The target was a thioredoxin from Bacillota, a member of a family of small redox proteins. The binder was a nanobody, numbered here sequentially along its chain.

Target sequence: MLDDPGLIIIDFWAEWCQPCKMMAPVFAELNGEEDKVKFCKVNVDEQPNLASMFGIDSIPTLAVVQDRHTLTGMVGVHDKADIKAMLEKCKA

Starting nanobody: QVQLQESGGGLVQAGGSLRLSCAASGNIDSIIFVGWYRQAPGKEREFVAGILFSIIGYADSVKGRFTISRDNAKNTVYLQMNSLKPEDTAVYYCAALLYDSEPLYWGQGTQVTVSS

Predicted complex (target, then binder):
């Protein structure tokens, strides 16, 4: 099971969530650029227990995990620069 | 892709205990979540317990009675079920989520029957 150290960023989303869809291309672009970060998407309608375990109250929400511990997160729609800045802080 | 194999189900009297095992194989290094779900006849499949990274969660109906744990050396997740009740009777399914996949992967299930 996943024991390898590294950053994982999780996008909590749903089909009915238009702001989530606005952020999807930005998430995909970052995935193509960030070699050391694993990108994961969790559909909250399909996996409601996973959203609950993370304490997700609203979507879209990004959560950053390292060494199986949540480091930080962002609620709402954010641009590429904001997300990249958050990821760079987690790398430090 | 990942394969999940459940074991440890059976018939037990109320108040008894069982330990379920879920052995994972295949692309196991991508697994971020492993958990147990159950489905009783005529009911929808429901979450029982799971491990998401370092976070452990339980359904309210099993808290204090069931304990989930994992052994990474064996790529196996366990569900220790104590103080079993007839309402715990169900097929128990192991499920996994990989970071690069959106749907859960499912095992074939193991029957747990708790007699009164």
């Amino acid at each position: 099971m996943l024991d390898d150290p590294g950053l994982i960023i999780i996008d909590f989303w749903a089909e009915w969530c238009q702001p989530c869809k606005m952020m999807a291309p930005v998430f995909a672009e970052l995935n193509g650029e960030e070699d050391k970060v694993k990108f994961c998407k969790v559909n909250v309608d399909e996996q409601p227990n996973l959203a609950s375990m993370f304490g997700i109250d609203s979507i879209p929400t990004l959560a950053v995990v390292q060494d199986r511990h949540t480091l930080t997160g962002m609620v709402g729609v954010h641009d590429k620069a904001d997300i990249k800045a958050m990821l760079e802080k987690c790398k430090a | 892709q990942v394969q999940l194999q459940e074991s440890g189900g059976g018939l037990v009297q109320a108040g008894g205990s069982l330990r379920l095992s879920c052995a994972a194989s295949g692309n196991i290094d991508s697994i971020i979540f492993v958990g147990w779900y159950r489905q009783a006849p005529g009911k929808e499949r429901e979450f029982v317990a799971g491990i998401l990274f370092s976070i452990i969660g339980y359904a309210d109906s099993v808290k204090g009675r069931f304990t989930i744990s994992r052994d990474n050396a064996k790529n196996t997740v366990y569900l220790q079920m104590n103080s079993l009740k007839p309402e715990d009777t169900a097929v128990y399914y192991c499920a996994a989520l990989l970071y690069d996949s959106e749907p859960l992967y499912w095992g074939q299930g193991t029957q747990v029957t708790v007699s009164s």

The site on the target ran from the N-terminal M1, L2 and D3, across strand residues including I8, K38 and C40, to a helix bearing N49, L50, M53 and F54, with Q47 and R68 in nearby loops. All structures and all changes in binding were computed, not measured.

## Round 1: positions 34, 52 and 97

The first swaps were V to M at position 34, L to A at position 52 and L to F at position 97. Predicted affinity increased, and this became the working design. In CDR3, L97 had only grazed the target's V42 and L50, whereas F97 packed against both and Q47, suggesting room for a ring. M34 lost its hold on target M1, and A52 gave up target L50 and M53 but kept F54. No swap could be credited individually.

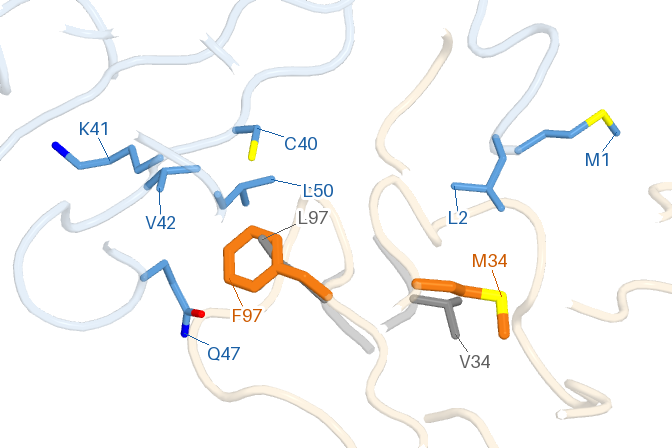
L to F at position 97 and V to M at position 34 near target M1, V42, Q47 and L50, with old side chains gray, new ones orange and target residues blue. These views use one predicted model apiece and draw its polar contacts as dashes; the text counts only contacts that most of the models share.

## Round 2: positions 33 and 54

With F to H at position 33 and S to N at position 54, the modelled interaction got weaker. N54, in CDR2, added hydrogen bonds to target T70 and packing against R68 and H69. H33, in CDR1, still met the target's L50 and M53, but a polar ring may have suited those greasy side chains less well. The working design stayed unchanged.

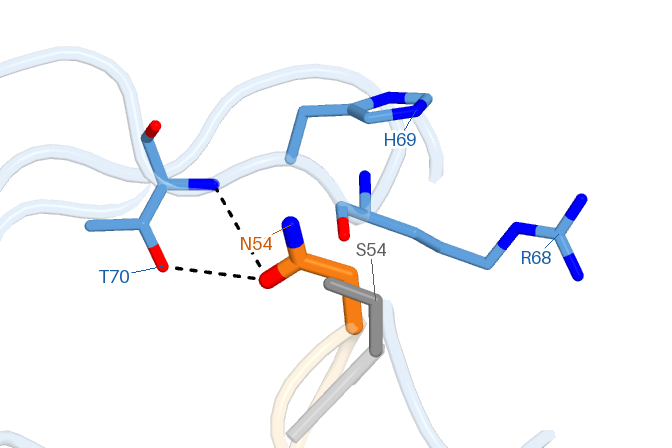
S to N at position 54, with target R68, H69 and T70.

## Round 3: positions 32 and 53

Swapping I to F at position 32 and F to P at position 53 decreased predicted affinity sharply. F32 packed against target I10, C40 and F54. However, F53 had spanned the target's P5, I8, F54, V65 and R68, while P53 reached only L2 and I8. The neighbouring S54 also lost its backbone-to-backbone hydrogen bond with target R68, perhaps because proline constrained the loop.

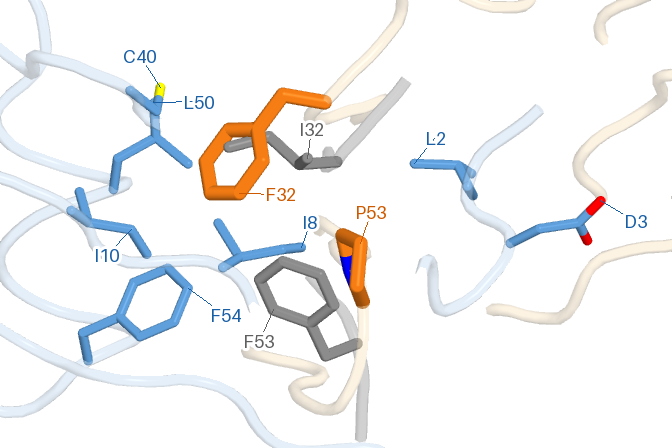
F to P at position 53 and I to F at position 32, with target L2, I8, I10, C40 and F54.

## Round 4: positions 53 and 55

The swaps F to Y at position 53 and I to V at position 55 weakened the modelled interaction. Y53 kept target P5, V65 and R68 and gained L2, but left I8 and F54. The shorter V55 held target M53 and also lost F54. Either the added hydroxyl or the shortened side chain could have loosened this hydrophobic patch.

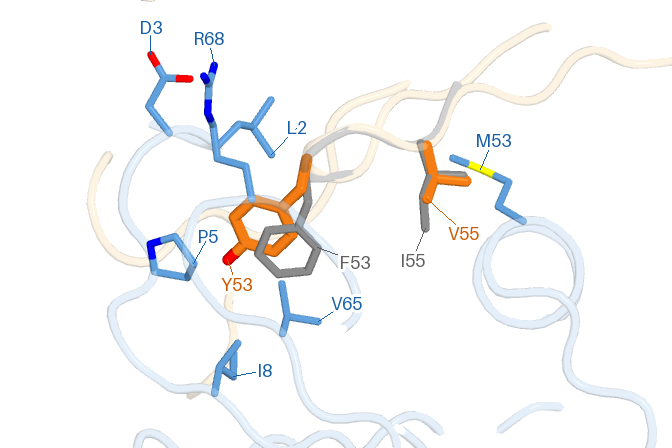
F to Y at position 53 and I to V at position 55, with target P5, I8, M53, V65 and R68.

## Round 5: position 99

After Y to R at position 99, predicted affinity fell steeply. Both side chains packed against the target's K38 and C40, but arginine placed a positive charge close to that lysine. Repulsion, together with loss of the flat aromatic surface, was the likely cost.

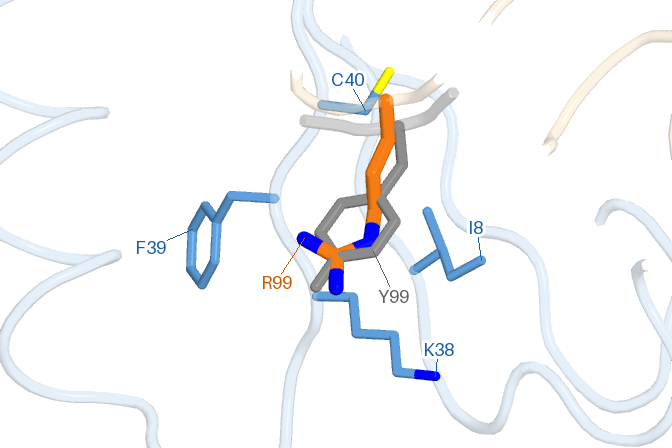
Y to R at position 99, with target K38 and C40.

## Round 6: positions 31 and 57

Combining I to Y at position 31 with G to Y at position 57 made the modelled interaction much weaker. I31 had lightly touched target M1 and L2, and G57 had brushed M53. The variant could not be placed reliably on the target, so crowding by the new rings was only a guess.

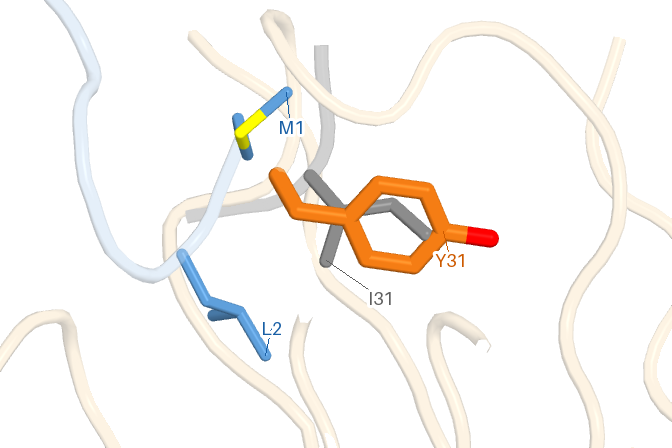
I to Y at position 31, laid onto the working design's pose beside target M1 and L2.

## Round 7: position 31

A single swap, I to F at position 31, greatly decreased predicted affinity. F31 found no lasting contact to replace the light touch on target M1 and L2. The binder's I32 gained packing on target C40 and L50 while its F53 lost P5, suggesting that the ring disturbed how the loops sat.

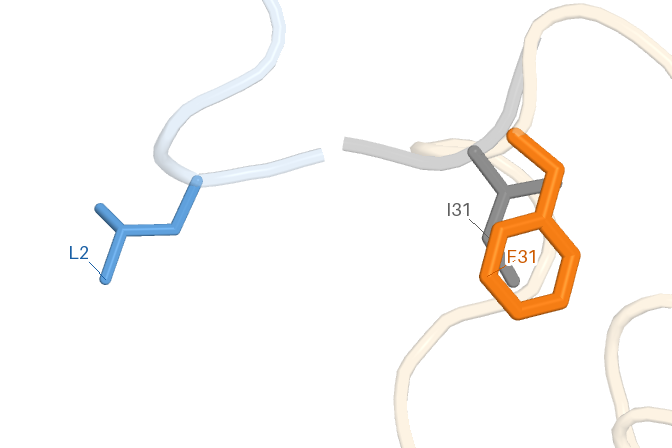
I to F at position 31, with target L2.

## Round 8: position 104

The swap L to Y at position 104 left the modelled interaction far weaker. Both residues packed against target Q47. Elsewhere, the binder's S54 gained packing on target R68 and its F53 lost P5, but these small shifts did not explain so large a drop.

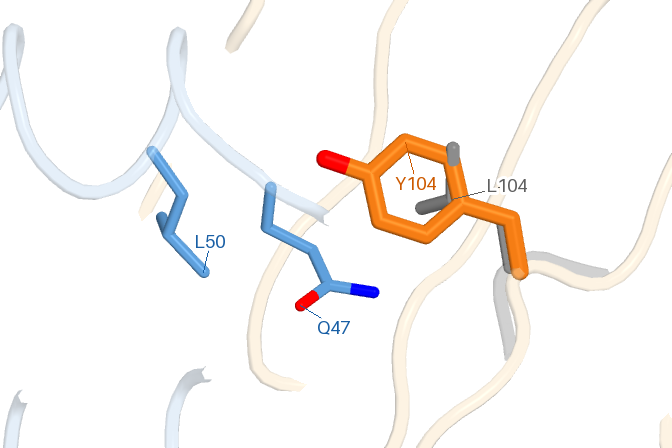
L to Y at position 104, with target Q47 and L50.

## Round 9: position 54

Predicted affinity increased with S to D at position 54, and the swap entered the working design. D54 kept the backbone-to-backbone hydrogen bond with target R68 and traded serine's other bond to that backbone for one to H69. The binder's Y37 also regained a hydrogen bond to target N49. A negative charge plausibly suited the neighbourhood of R68, an advantage the neutral asparagine of round 2 lacked.

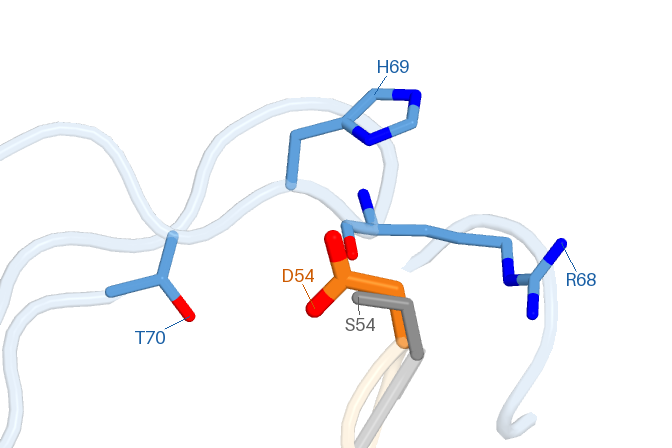
S to D at position 54, with target R68, H69 and T70.

## Round 10: positions 99 and 104

Pairing Y to R at position 99 with L to R at position 104 sharply decreased predicted affinity. The original residues had packed against target K38, C40 and Q47, but the variant had no dependable placement. Given round 5, R99 alone might have accounted for the loss.

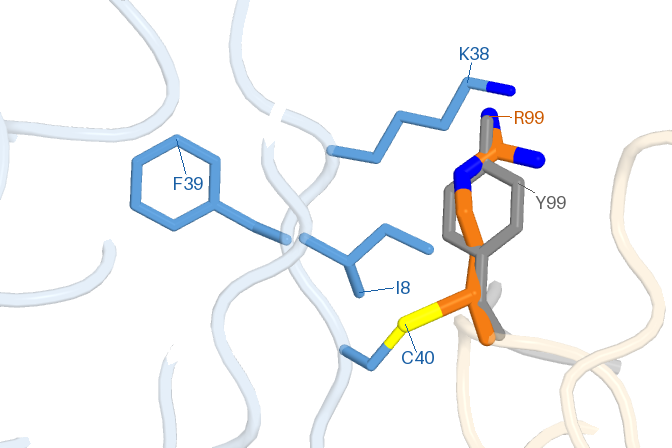
Y to R at position 99, with target I8, K38 and C40.

## Round 11: position 104

On its own, L to R at position 104 weakened the modelled interaction. R104 still packed against target Q47 and added a hydrogen bond to the backbone of E46, so the contacts offered no explanation. Since tyrosine had also fared worse, leucine's compact, nonpolar shape may simply have fitted better.

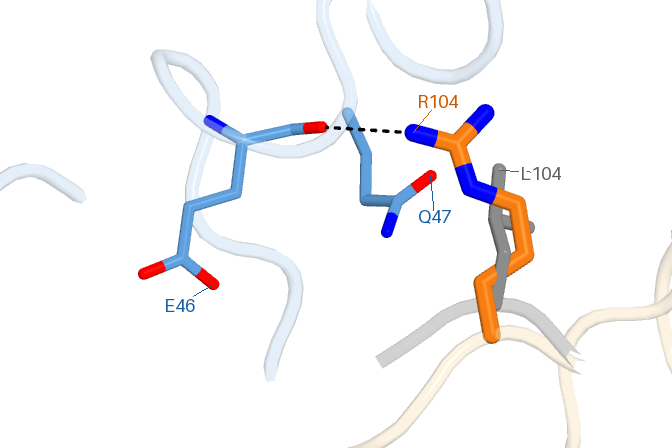
L to R at position 104, with target E46 and Q47.

## Round 12: positions 50 and 99

The swaps G to Y at position 50 and Y to M at position 99 brought a large decrease in predicted affinity. No trustworthy arrangement of the complex emerged. G50 had lain just against target M53, perhaps leaving no room for a ring, and methionine removed the aromatic surface that had covered target K38 and C40. Either could have been responsible.

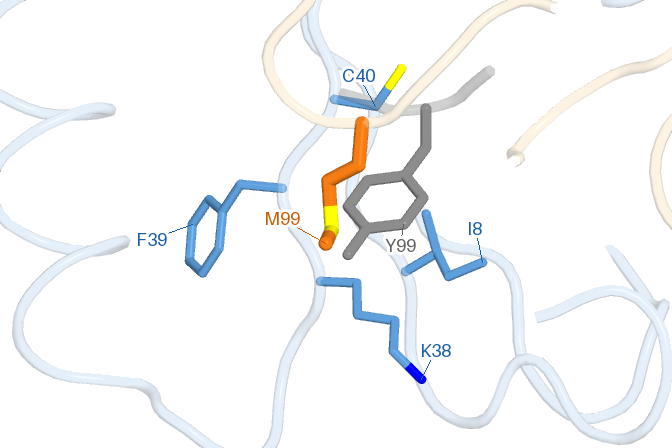
Y to M at position 99, with target K38, F39 and C40.

## Round 13: positions 32 and 33

When I to L at position 32 accompanied F to I at position 33, the modelled interaction got weaker. L32 packed against target I8, I10 and C40, and I33 added F54 to L50 and M53. Yet the binder's F53 lost target F54, and its Y37 lost the hydrogen bond to N49. The new packing may have displaced more useful contacts.

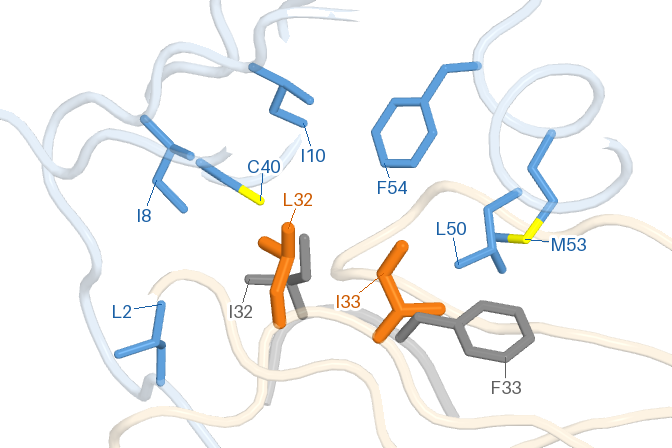
F to I at position 33 and I to L at position 32, with target I8, I10, C40, L50, M53 and F54.

## Round 14: positions 34 and 53

Predicted affinity dropped heavily after M to N at position 34 and F to V at position 53. Neither residue at 34 held a consistent target contact. V53 retained the target's V65 and R68 but lost P5, I8, F54 and a backbone hydrogen bond to R68. Valine was probably too small for this patch, though N34 might also have unsettled the nanobody itself.

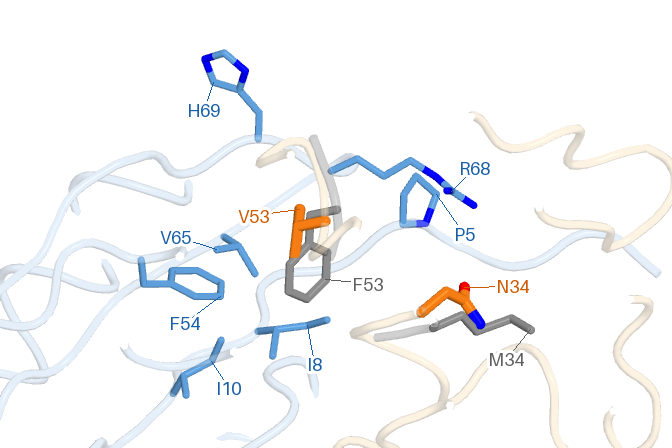
F to V at position 53 and M to N at position 34, with target P5, I8, F54, V65 and R68.

## Round 15: positions 100 and 103

With D to S at position 100 and P to R at position 103, the modelled interaction got stronger, and both swaps joined the working design. Neither new residue engaged the target steadily, though P103 had grazed its Q47. Instead, the binder's E102 gained packing and a hydrogen bond to the backbone of target K41, and its F97 reached C40. The benefit seemed indirect, perhaps because removing proline let CDR3 settle differently.

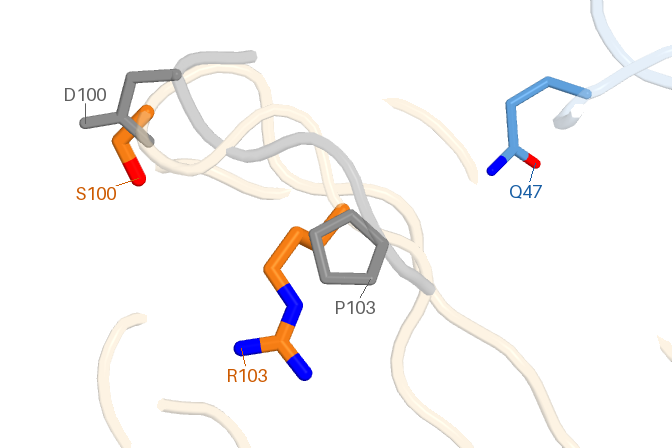
P to R at position 103 and D to S at position 100, with target Q47.

## Round 16: positions 31, 50 and 97

The swaps I to V at position 31, G to S at position 50 and F to W at position 97 decreased predicted affinity greatly. V31 only skimmed target M1, against which I31 had now been packing. S50 pressed on target M53, and W97 met the same residues as F97: target C40, V42, Q47 and L50. Crowding at 50 or 97 was possible, but the contacts singled out no cause.

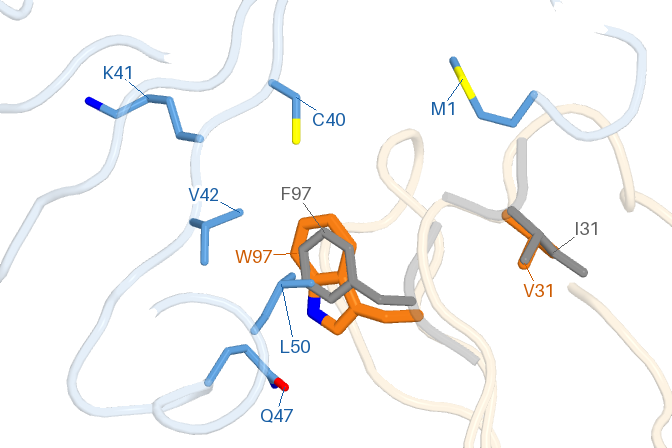
F to W at position 97 and I to V at position 31, with target M1, C40, V42, Q47 and L50.

## Round 17: position 32

The swap I to V at position 32 weakened the modelled interaction. I32 had rested lightly on target L2, I8, I10 and C40, while V32 brushed only C40. The binder's F97 lost target C40, and its E102 lost the hydrogen bond to K41. Isoleucine's extra carbon apparently helped support neighbouring contacts.

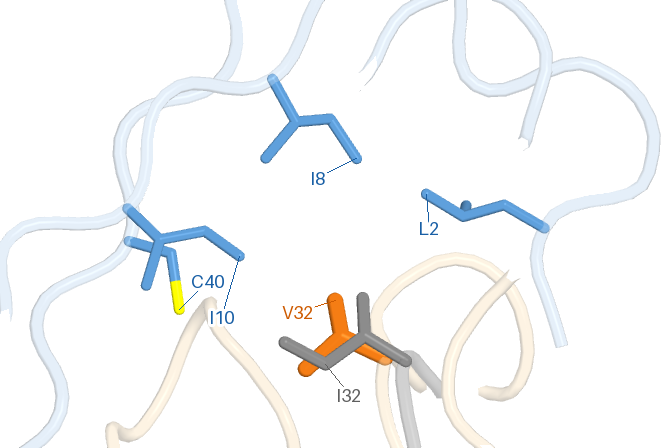
I to V at position 32, with target L2, I8, I10 and C40.

## Round 18: positions 31, 55 and 104

Together, I to L at position 31, I to G at position 55 and L to Y at position 104 lowered predicted affinity severely. The variant's position on the target was uncertain. Glycine removed the side chain that had packed against target M53 and F54, and Y104 had already been costly alone, so little could be concluded about L31.

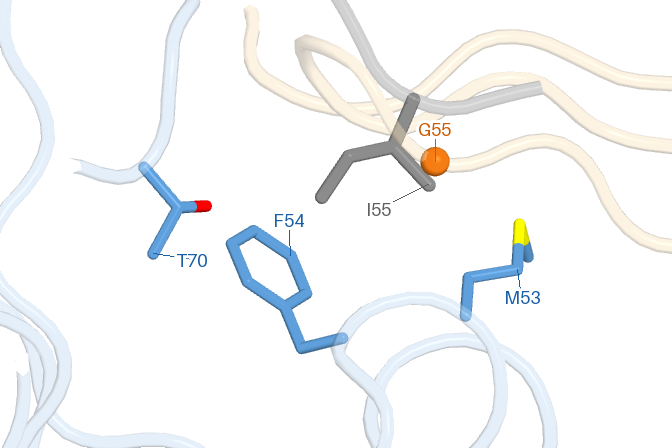
I to G at position 55, with target M53, F54 and T70.

## The resulting design

The best design overall came from round 15 and carried M34, A52, D54, F97, S100 and R103. Its predicted affinity was far higher than that of the starting nanobody, and its interface was modelled with confidence.

Final nanobody: QVQLQESGGGLVQAGGSLRLSCAASGNIDSIIFMGWYRQAPGKEREFVAGIAFDIIGYADSVKGRFTISRDNAKNTVYLQMNSLKPEDTAVYYCAAFLYSSERLYWGQGTQVTVSS

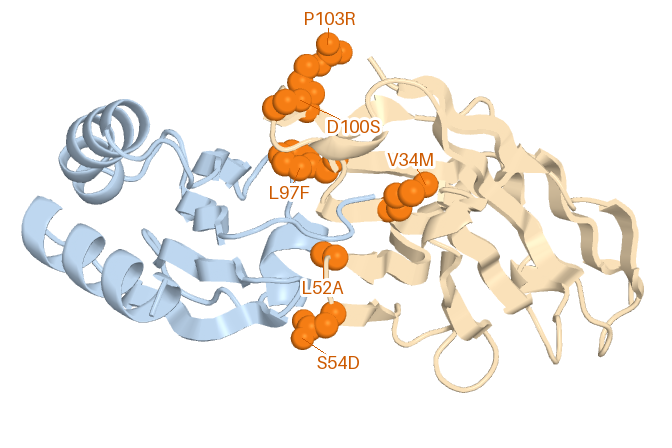
The whole complex, with the target pale blue, the binder pale orange and side chains that differ from the start as orange spheres.

The predictions favored a hydrophobic centre on the binder. F53 spanned the target's P5, I8, F54, V65 and R68, while F33 and I55 covered the helix around M53. In CDR3, F97 lay over target C40, V42, Q47 and L50, the neutral aromatic Y99 over K38 and C40, and the aliphatic L104 against Q47. Isoleucine was preferred at 31 and 32. Around this centre, the favored contacts were polar: the binder's acidic D54 with target R68 and H69, its Y37 with N49, and its E102 with K41.

The predictions argued against a positive charge beside target K38, a ring at binder position 31, tyrosine or arginine at 104, and valine at 32. Less certainly, since those swaps came in combinations, they also disfavored shrinking 53 or 55 and enlarging the glycines at 50 and 57. Extra contacts that came at the expense of established ones were no reliable route to higher predicted affinity.